# Fitting a Helical Minibinder to a Diguanylate Cyclase

The surface our binder covered ran along the target's first helix, crossed the end of another helix into a loop, and reached a partly acidic loop late in the chain. The target was a diguanylate cyclase from Bdellovibrionota, possibly just one domain of it, and the binder was a pair of helices totalling 94 residues.

Target sequence: MVKEKHYQLLTKQIKAITEGETNFIANCANITALLHEGFPFLWTGFYFVDDHELILGPFQGPVACTRIPYGKGVCGSAWQEEKTLIVGNVHEFPGHIACSSASNSEIVVPIFKNSKVVAVLDIDSTELDYFDKTDQKYLEQIVSECL

Starting binder: GSLRRELRRAKQRLAIEELKVLRPIFAAQNRVLFAIMDAFRRARERAGNLEALRELYEAAVDEVYEFFFPIPEEVMEFFDRIEREVEEEFRRRQ

Predicted structure:
């Protein structure tokens, strides 16, 4: 679809910027900037696994929660389930952690190293049902190829 | 050695310059998308047929992406050509 072509352009840019850089945090920072500039997202950021919780990493958008427990909220659930979660209405998600009152839908993509989740990419929208399988496909591609 | 590092830096500089050109195009696209999102959010509060409204929203979003897509695509193709010329020049200097 048309959004797919836009993701394809952005992915080329992300690859060009992250190529040759080996620092995980630096690449995460640039990925959030490029994704957030390329789409009308409310919030784009990473959370890093630290023991039994997620710690806020690089992000774009309003102030966010600093820590999210394993299995809690969409981010903690994506970590626990080890798969991408697309939530059409965050207010109906059991155990949702409301870091921003403006968020209505969310996608969370886990990032794997050695078959373990080491981080999640979290993206929020002000619109209900904003994210779909196209977002999942390209966001998973970006994190797997650039991180 | 040093030629490979020099090529890598040149390509990184090109990518940065490409982003400087692309950023205002993406900003304009997002401004239109935010306006559409705001309009349909307000309309949703009064809508009698949410499915029909959703279809109109999706079509409008697709039109924005279709309108803007050729512009960044041409920018990126131009920078791809320059990058290939830089790579060829480094190959000649070996």
């Amino acid at each position: 679809m048309v959004k797919e072509k836009h993701y394809q352009l952005l992915t080329k840019q992300i690859k060009a910027i992250t190529e040759g850089e080996t620092n995980f945090i630096a690449n995460c920072a640039n990925i959030t900037a490029l994704l957030h500039e390329g789409f009308p997202f409310l919030w784009t950021g990473f959370y890093f696994v630290d023991d039994h919780e997620l710690i806020l990493g690089p992000f774009q958008g309003p102030v966010a929660c600093t820590r999210i427990p394993y299995g809690k909220g969409v981010c903690g659930s994506a970590w626990q389930e080890e798969k991408t979660l697309i939530v059409g209405n965050v207010h109906e998600f059991p155990g949702h952690i409301a870091c921003s009152s403006a968020s209505n839908s969310e996608i969370v993509v886990p990032i794997f190293k050695n078959s373990k989740v080491v981080a999640v990419l979290d993206i929020d929208s002000t619109e209900l049902d904003y994210f779909d399988k196209t977002d999942q496909k390209y966001l998973e591609q970006i994190v797997s190829e650039c991180l | 050695g040093s030629l490979r590092r020099e090529l890598r830096r040149a390509k990184q500089r090109l990518a940065i310059e490409e982003l400087k050109v692309l950023r205002p195009i993406f900003a304009a696209q997002n401004r239109v998308l935010f306006a559409i999102m705001d309009a349909f959010r307000r309309a949703r509060e009064r809508a009698g047929n949410l499915e029909a409204l959703r279809e109109l929203y999706e079509a409008a979003v697709d039109e924005v992406y279709e309108f803007f897509f050729p512009i960044p695509e041409e920018v990126m193709e131009f920078f791809d050509r320059i990058e290939r010329e830089v790579e060829e020049e480094f190959r000649r200097r070996q």

The structures were all modelled, so every effect on binding is a computed forecast, not a measurement. In each round, a script mutated the best design so far, which we will call the template, and the variant was compared with it.

## Round 1: Glu18 to Ala, Glu66 to Gln

We began with a mutation in each binder helix. Glu18, in the first, lay against the target's Gln13 and hydrogen-bonded to it, while Glu66, in the second, rested on the target's Val2.

The variant scored far below the template and was dropped. The model could not place it on the target with confidence, leaving no new contacts to read. Alanine cannot make that side-chain hydrogen bond, a plausible cost, but either mutation could have been responsible.

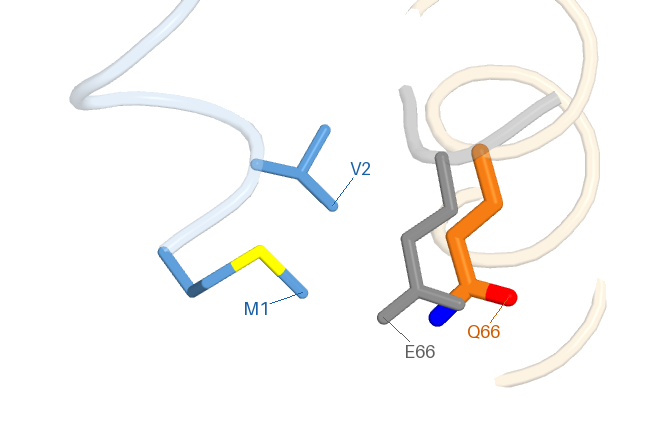
Binder Glu66 to Gln beside target Met1 and Val2, with the old side chain in gray, the new one in orange and target residues in blue. Throughout, dashed lines are the polar contacts of just the one model drawn; some don't hold up in repeat predictions, and the text doesn't count them.

## Round 2: Lys11 to Tyr

Lys11, in the binder's first helix, only grazed the target's Glu19.

The predicted effect was negative, and lysine stayed. The tyrosine found no lasting partner, and the binder's Phe69 lost its packing against target Leu9. Perhaps even a loosely placed positive charge was useful near that glutamate.

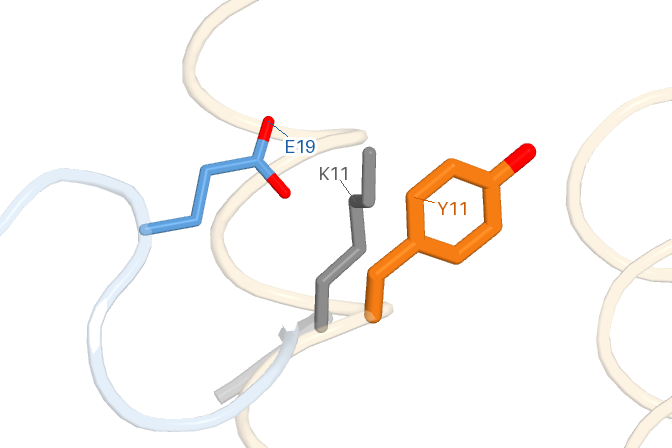
Binder Lys11 to Tyr, with target Glu19.

## Round 3: Ile16 to Ala, Tyr65 to Thr

Both mutations shrank a binder side chain. Ile16, in the first helix, brushed the target's Ile17, and Tyr65, in the second, sat against the target's Val2 and His6.

By the model, this variant was far less likely to bind, and we kept the template. No reliable binding arrangement emerged. Threonine probably could not fill the space of the aromatic ring, though losing Ile16 may also have mattered.

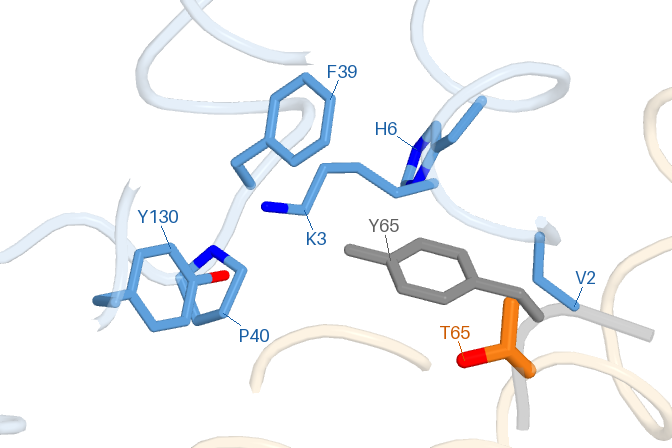
Binder Tyr65 to Thr, with target Val2, Lys3, His6, Phe39, Pro40 and Tyr130.

## Round 4: Phe26 to Trp

Phe26 projected from the binder's first helix onto the target's His6 and Gly38.

This mutation was predicted to boost binding, and the variant became the template. Tryptophan kept those contacts and also reached target Leu10 and Glu37. Glycine has no side chain and can leave room for a neighbor's ring, so the larger indole probably filled the space between the target's helices more completely.

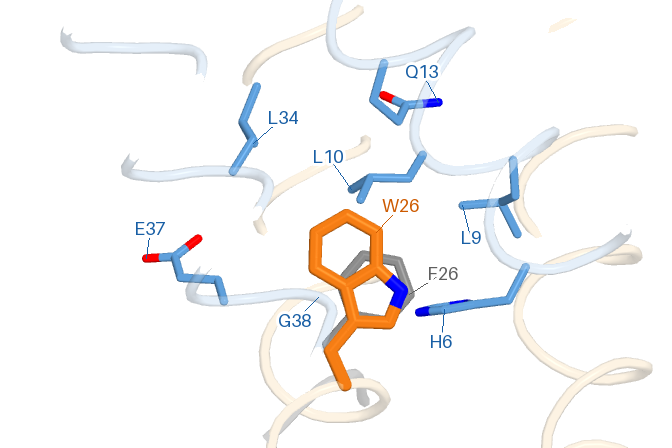
Binder Phe26 to Trp among target His6, Leu9, Leu10, Gln13, Leu34, Glu37 and Gly38.

## Round 5: Phe34 to Tyr

Farther along the same binder helix, Phe34 leaned on Pro40 in a target loop.

The variant scored about level with the template, so we did not keep it. Tyrosine held on to Pro40 and added a hydrogen bond to the backbone of target Phe41. Such a bond often just replaces one made with water, which may be why it brought no clear gain.

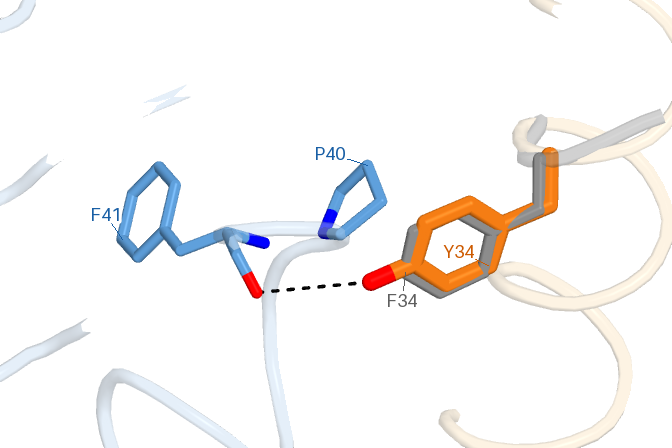
Binder Phe34 to Tyr, with target Pro40 and Phe41.

## Round 6: Asp80 to Val

Asp80, in the binder's second helix, formed a salt bridge with the target's Lys12.

The predicted effect was roughly neutral, and aspartate remained. Valine gave up the bridge and hardly reached the lysine. That charge pair apparently contributed little, as is common for salt bridges exposed to water.

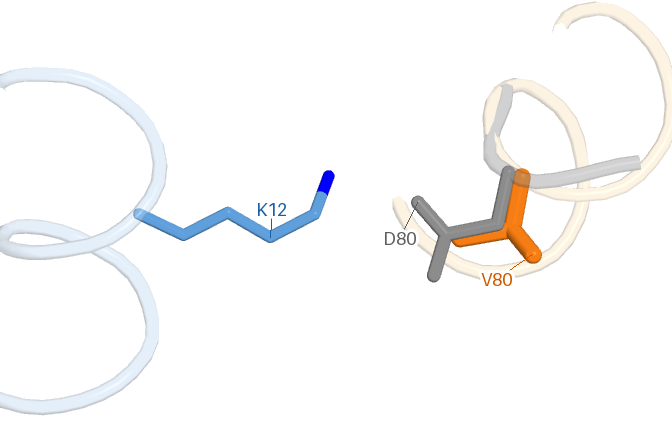
Binder Asp80 to Val, with target Lys12.

## Round 7: Leu33 to Ile, Tyr65 to Ser

Leu33, in the binder's first helix, nestled against target Pro40, while the binder's Tyr65 covered target Val2 and His6.

Together the mutations were predicted to diminish binding sharply, and both were discarded. The model settled on no trustworthy complex. Both variants with a small polar residue at position 65 had now fared badly, suggesting a need for bulk there, although each carried another mutation.

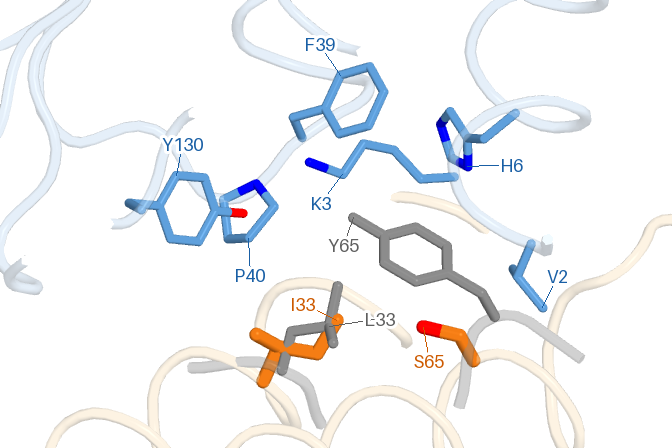
Binder Tyr65 to Ser and Leu33 to Ile, with target Val2, Lys3, His6, Phe39, Pro40 and Tyr130.

## Round 8: Phe40 to Ile, Glu66 to Asp

In this template, the binder's Phe40, in the first helix, just skimmed target Glu127, and its Glu66 was in only light contact with target Val2.

The pair scored below the template and was set aside. Ile40 had no persistent contact with the target, and Asp66 still grazed Val2. These small differences explained little. Both new residues favor helices less than those they replaced, so the cost may have arisen within the binder.

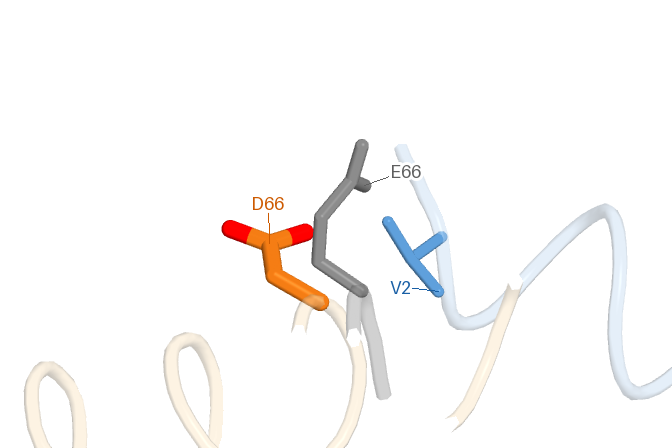
Binder Glu66 to Asp, with target Val2.

## Round 9: Glu66 to Tyr

Here the binder's Glu66, at the fringe of target Val2, was mutated alone.

The model rated the variant less likely to bind, and the template stood. Despite its size, tyrosine made only glancing contact with Val2, so the charge was removed with no apparent packing in return.

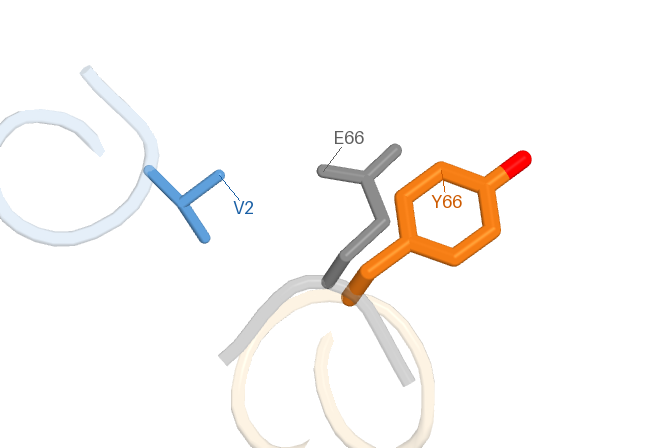
Binder Glu66 to Tyr, with target Val2.

## Round 10: Glu66 to Met

The same binder glutamate, lightly touching target Val2, gave way to a flexible nonpolar side chain.

The predicted effect was negative, so Glu66 stayed. Methionine did pack against Val2, and the contacts therefore did not explain the result. Possibly glutamate's charge and length together suited the lysine-rich start of the target, since glutamine, aspartate, tyrosine and methionine each lacked at least the charge or the same reach.

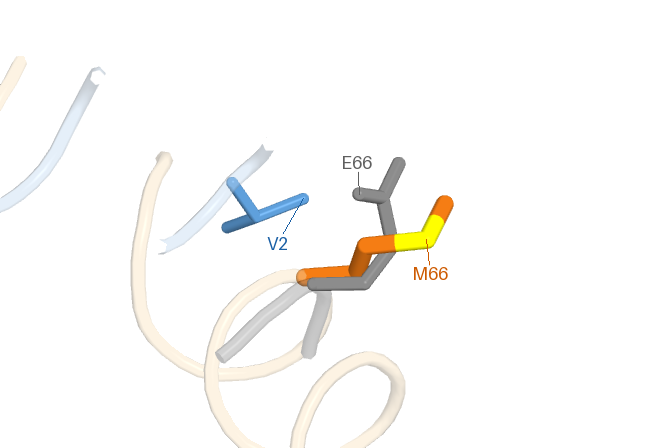
Binder Glu66 to Met, with target Val2.

## Round 11: Phe34 to Arg, Phe69 to Val

Two binder rings were replaced: Phe34, which lay on target Pro40, and Phe69, in the second helix, which lay on target Lys5.

This variant scored above the template and took its place. Arg34 still packed against Pro40, while Val69 met target Val2, Lys5 and His6. The binder's Glu73 gained a salt bridge to Lys5, although its Trp26 lost contact with His6 and its Asp38 came near the like-charged target Glu127. The smaller valine may have let the helices settle closer, but the credit belonged to the pair.

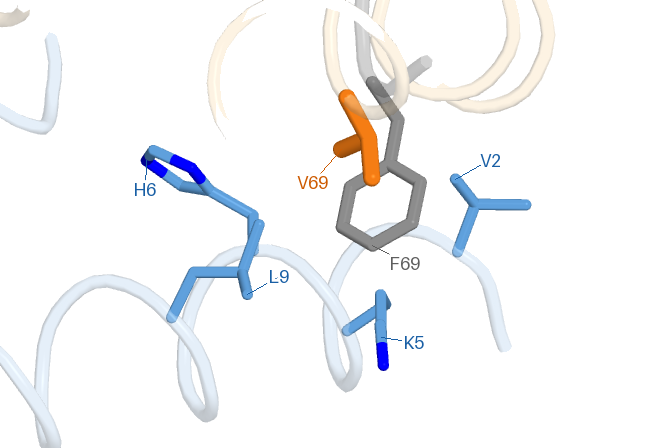
Binder Phe69 to Val, with target Val2, Lys5, His6 and Leu9.

## Round 12: Glu74 to Arg

This mutation reversed the charge of Glu74, a residue in the binder's second helix with no regular partner on the target.

Predicted binding was essentially unchanged, and we retained glutamate. Arginine also stayed clear of the target, which probably explained the indifference.

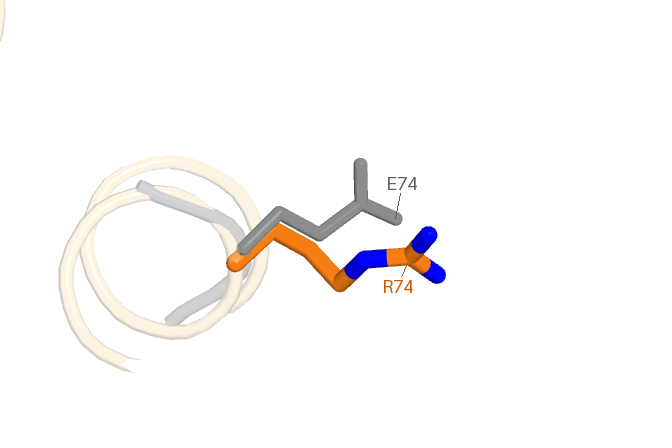
Binder Glu74 to Arg, with no target residue near enough to draw.

## Round 13: Gln12 to Phe, Arg23 to Lys, Pro72 to Ala

In the binder's first helix, Gln12 made no consistent target contact, while Arg23 packed against target Glu37 and formed a salt bridge with it. In the second, Pro72 rested on target Leu9.

The combination was predicted to boost binding, and all three mutations entered the template. Phe12 picked up target Ile17, Lys23 preserved both interactions with Glu37, and Ala72 only brushed Leu9. The binder's Trp26 regained target His6, while its Gln29 lost a hydrogen bond to that histidine. The new nonpolar contact may have helped, as might removing a proline from a helix, but neither was tested alone.

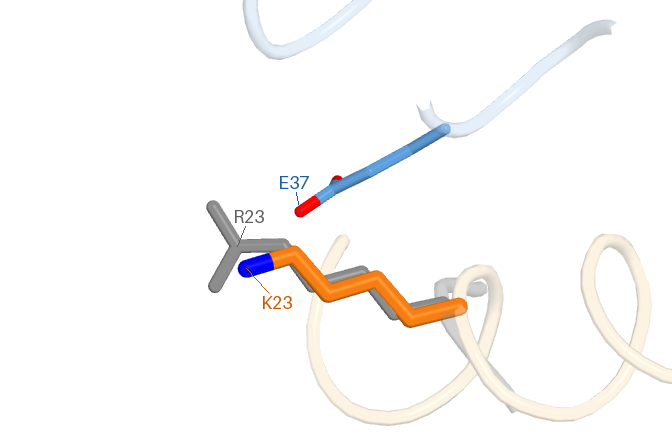
Binder Arg23 to Lys, with target Glu37.

## Round 14: Leu19 to Tyr, Met37 to Glu, Glu45 to Arg

These mutations all fell in the binder's first helix. Leu19 packed against target Gln13, Ile17 and Leu34, Met37 against target Pro40, Glu127 and Tyr130, and Glu45 had no stable contact.

The variant scored about the same as the template and was not adopted. Tyr19 kept Leu34 and hydrogen-bonded to the target's Glu37. The binder's new Glu37 hydrogen-bonded to Tyr130 but left Pro40 and put its negative charge beside Glu127, while Arg45 remained unengaged.

Elsewhere, binder Ala15 met target Ala16, and binder Gln29 recovered its bond to His6. Trp26 gained a hydrogen bond to target Gln13 but lost Leu10, and binder Glu18 let go of Gln13. The gains and losses may simply have cancelled.

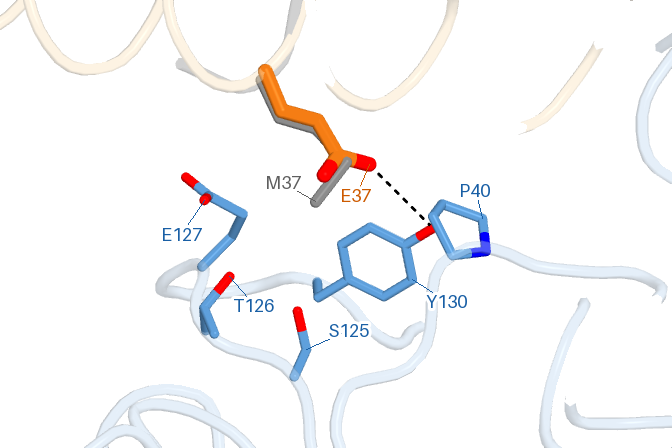
Binder Met37 to Glu, with target Pro40, Ser125, Thr126, Glu127 and Tyr130.

## Round 15: Asn30 to Gln, Tyr65 to Phe

Asn30, in the binder's first helix, hydrogen-bonded to the backbone of target Glu37 and lay against Phe39 and Pro40. The binder's Tyr65 now covered target Val2, Lys3 and His6.

The model judged this variant less likely to bind, so the template was retained. Gln30 kept asparagine's contacts, Phe65 added target Phe39, and binder Gln29 again bonded to His6, but Trp26 came off target Gly38. The longer glutamine may have nudged the tryptophan, or the tyrosine hydroxyl may have mattered; the round could not separate them.

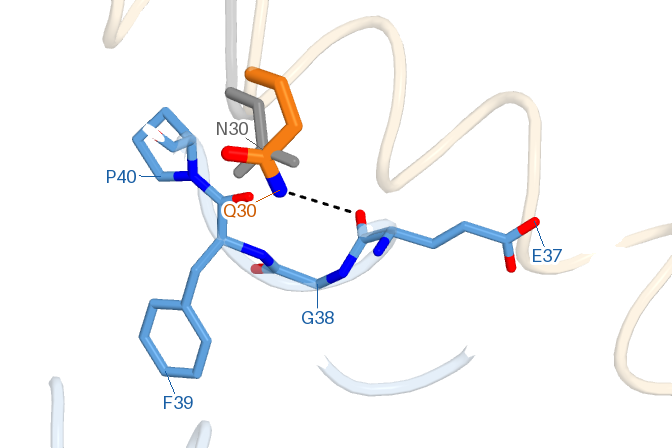
Binder Asn30 to Gln, with target Glu37, Gly38, Phe39 and Pro40.

## The resulting design

The best design came from round 13. It scored far above the starting binder, with a confidently predicted interface, and carried Gln12 to Phe, Arg23 to Lys, Phe26 to Trp, Phe34 to Arg, Phe69 to Val and Pro72 to Ala.

Final binder: GSLRRELRRAKFRLAIEELKVLKPIWAAQNRVLRAIMDAFRRARERAGNLEALRELYEAAVDEVYEFFVPIAEEVMEFFDRIEREVEEEFRRRQ

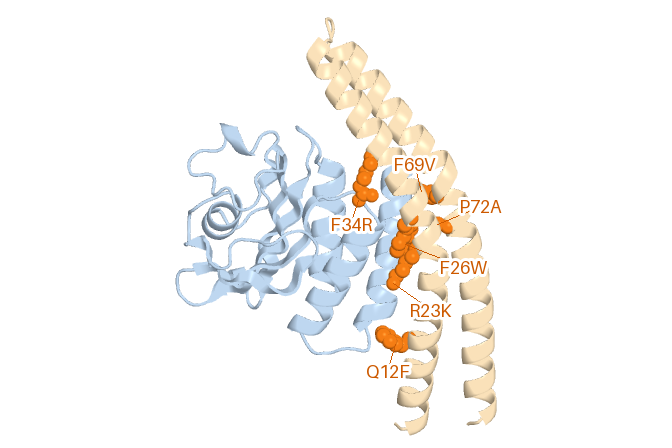
The final complex, with the target in pale blue, the binder in pale orange and side chains that differ from the start as orange spheres.

## What this target wanted from a binder

The predictions favored a large aromatic at binder position 26, where tryptophan spanned target His6, Leu10, Gln13, Glu37 and Gly38. It was the only mutation to improve the template on its own. Around it, the best model placed nonpolar Phe12, Leu19, Leu22 and Met76 along the target's first helix, with Glu18 bonded to Gln13 and a positive residue at 23 facing target Glu37. Binder Asn30 held that glutamate's backbone, Leu33, Arg34 and Met37 gathered around target Pro40, and Arg54 bonded to the backbone of target Asp129.

Near the start of the target, the predictions favored tyrosine at binder position 65 and glutamate at 66, with compact valine at 69 as part of a pair of mutations. Binder positions 34, 74 and 80 appeared tolerant.

They argued against swapping Lys11 for tyrosine, replacing Glu66 with a nonpolar or aromatic residue and, less directly, shrinking Tyr65 or Glu18. An added contact was not enough, since neither a new hydrogen bond at 34 nor closer packing at 66 improved predicted binding.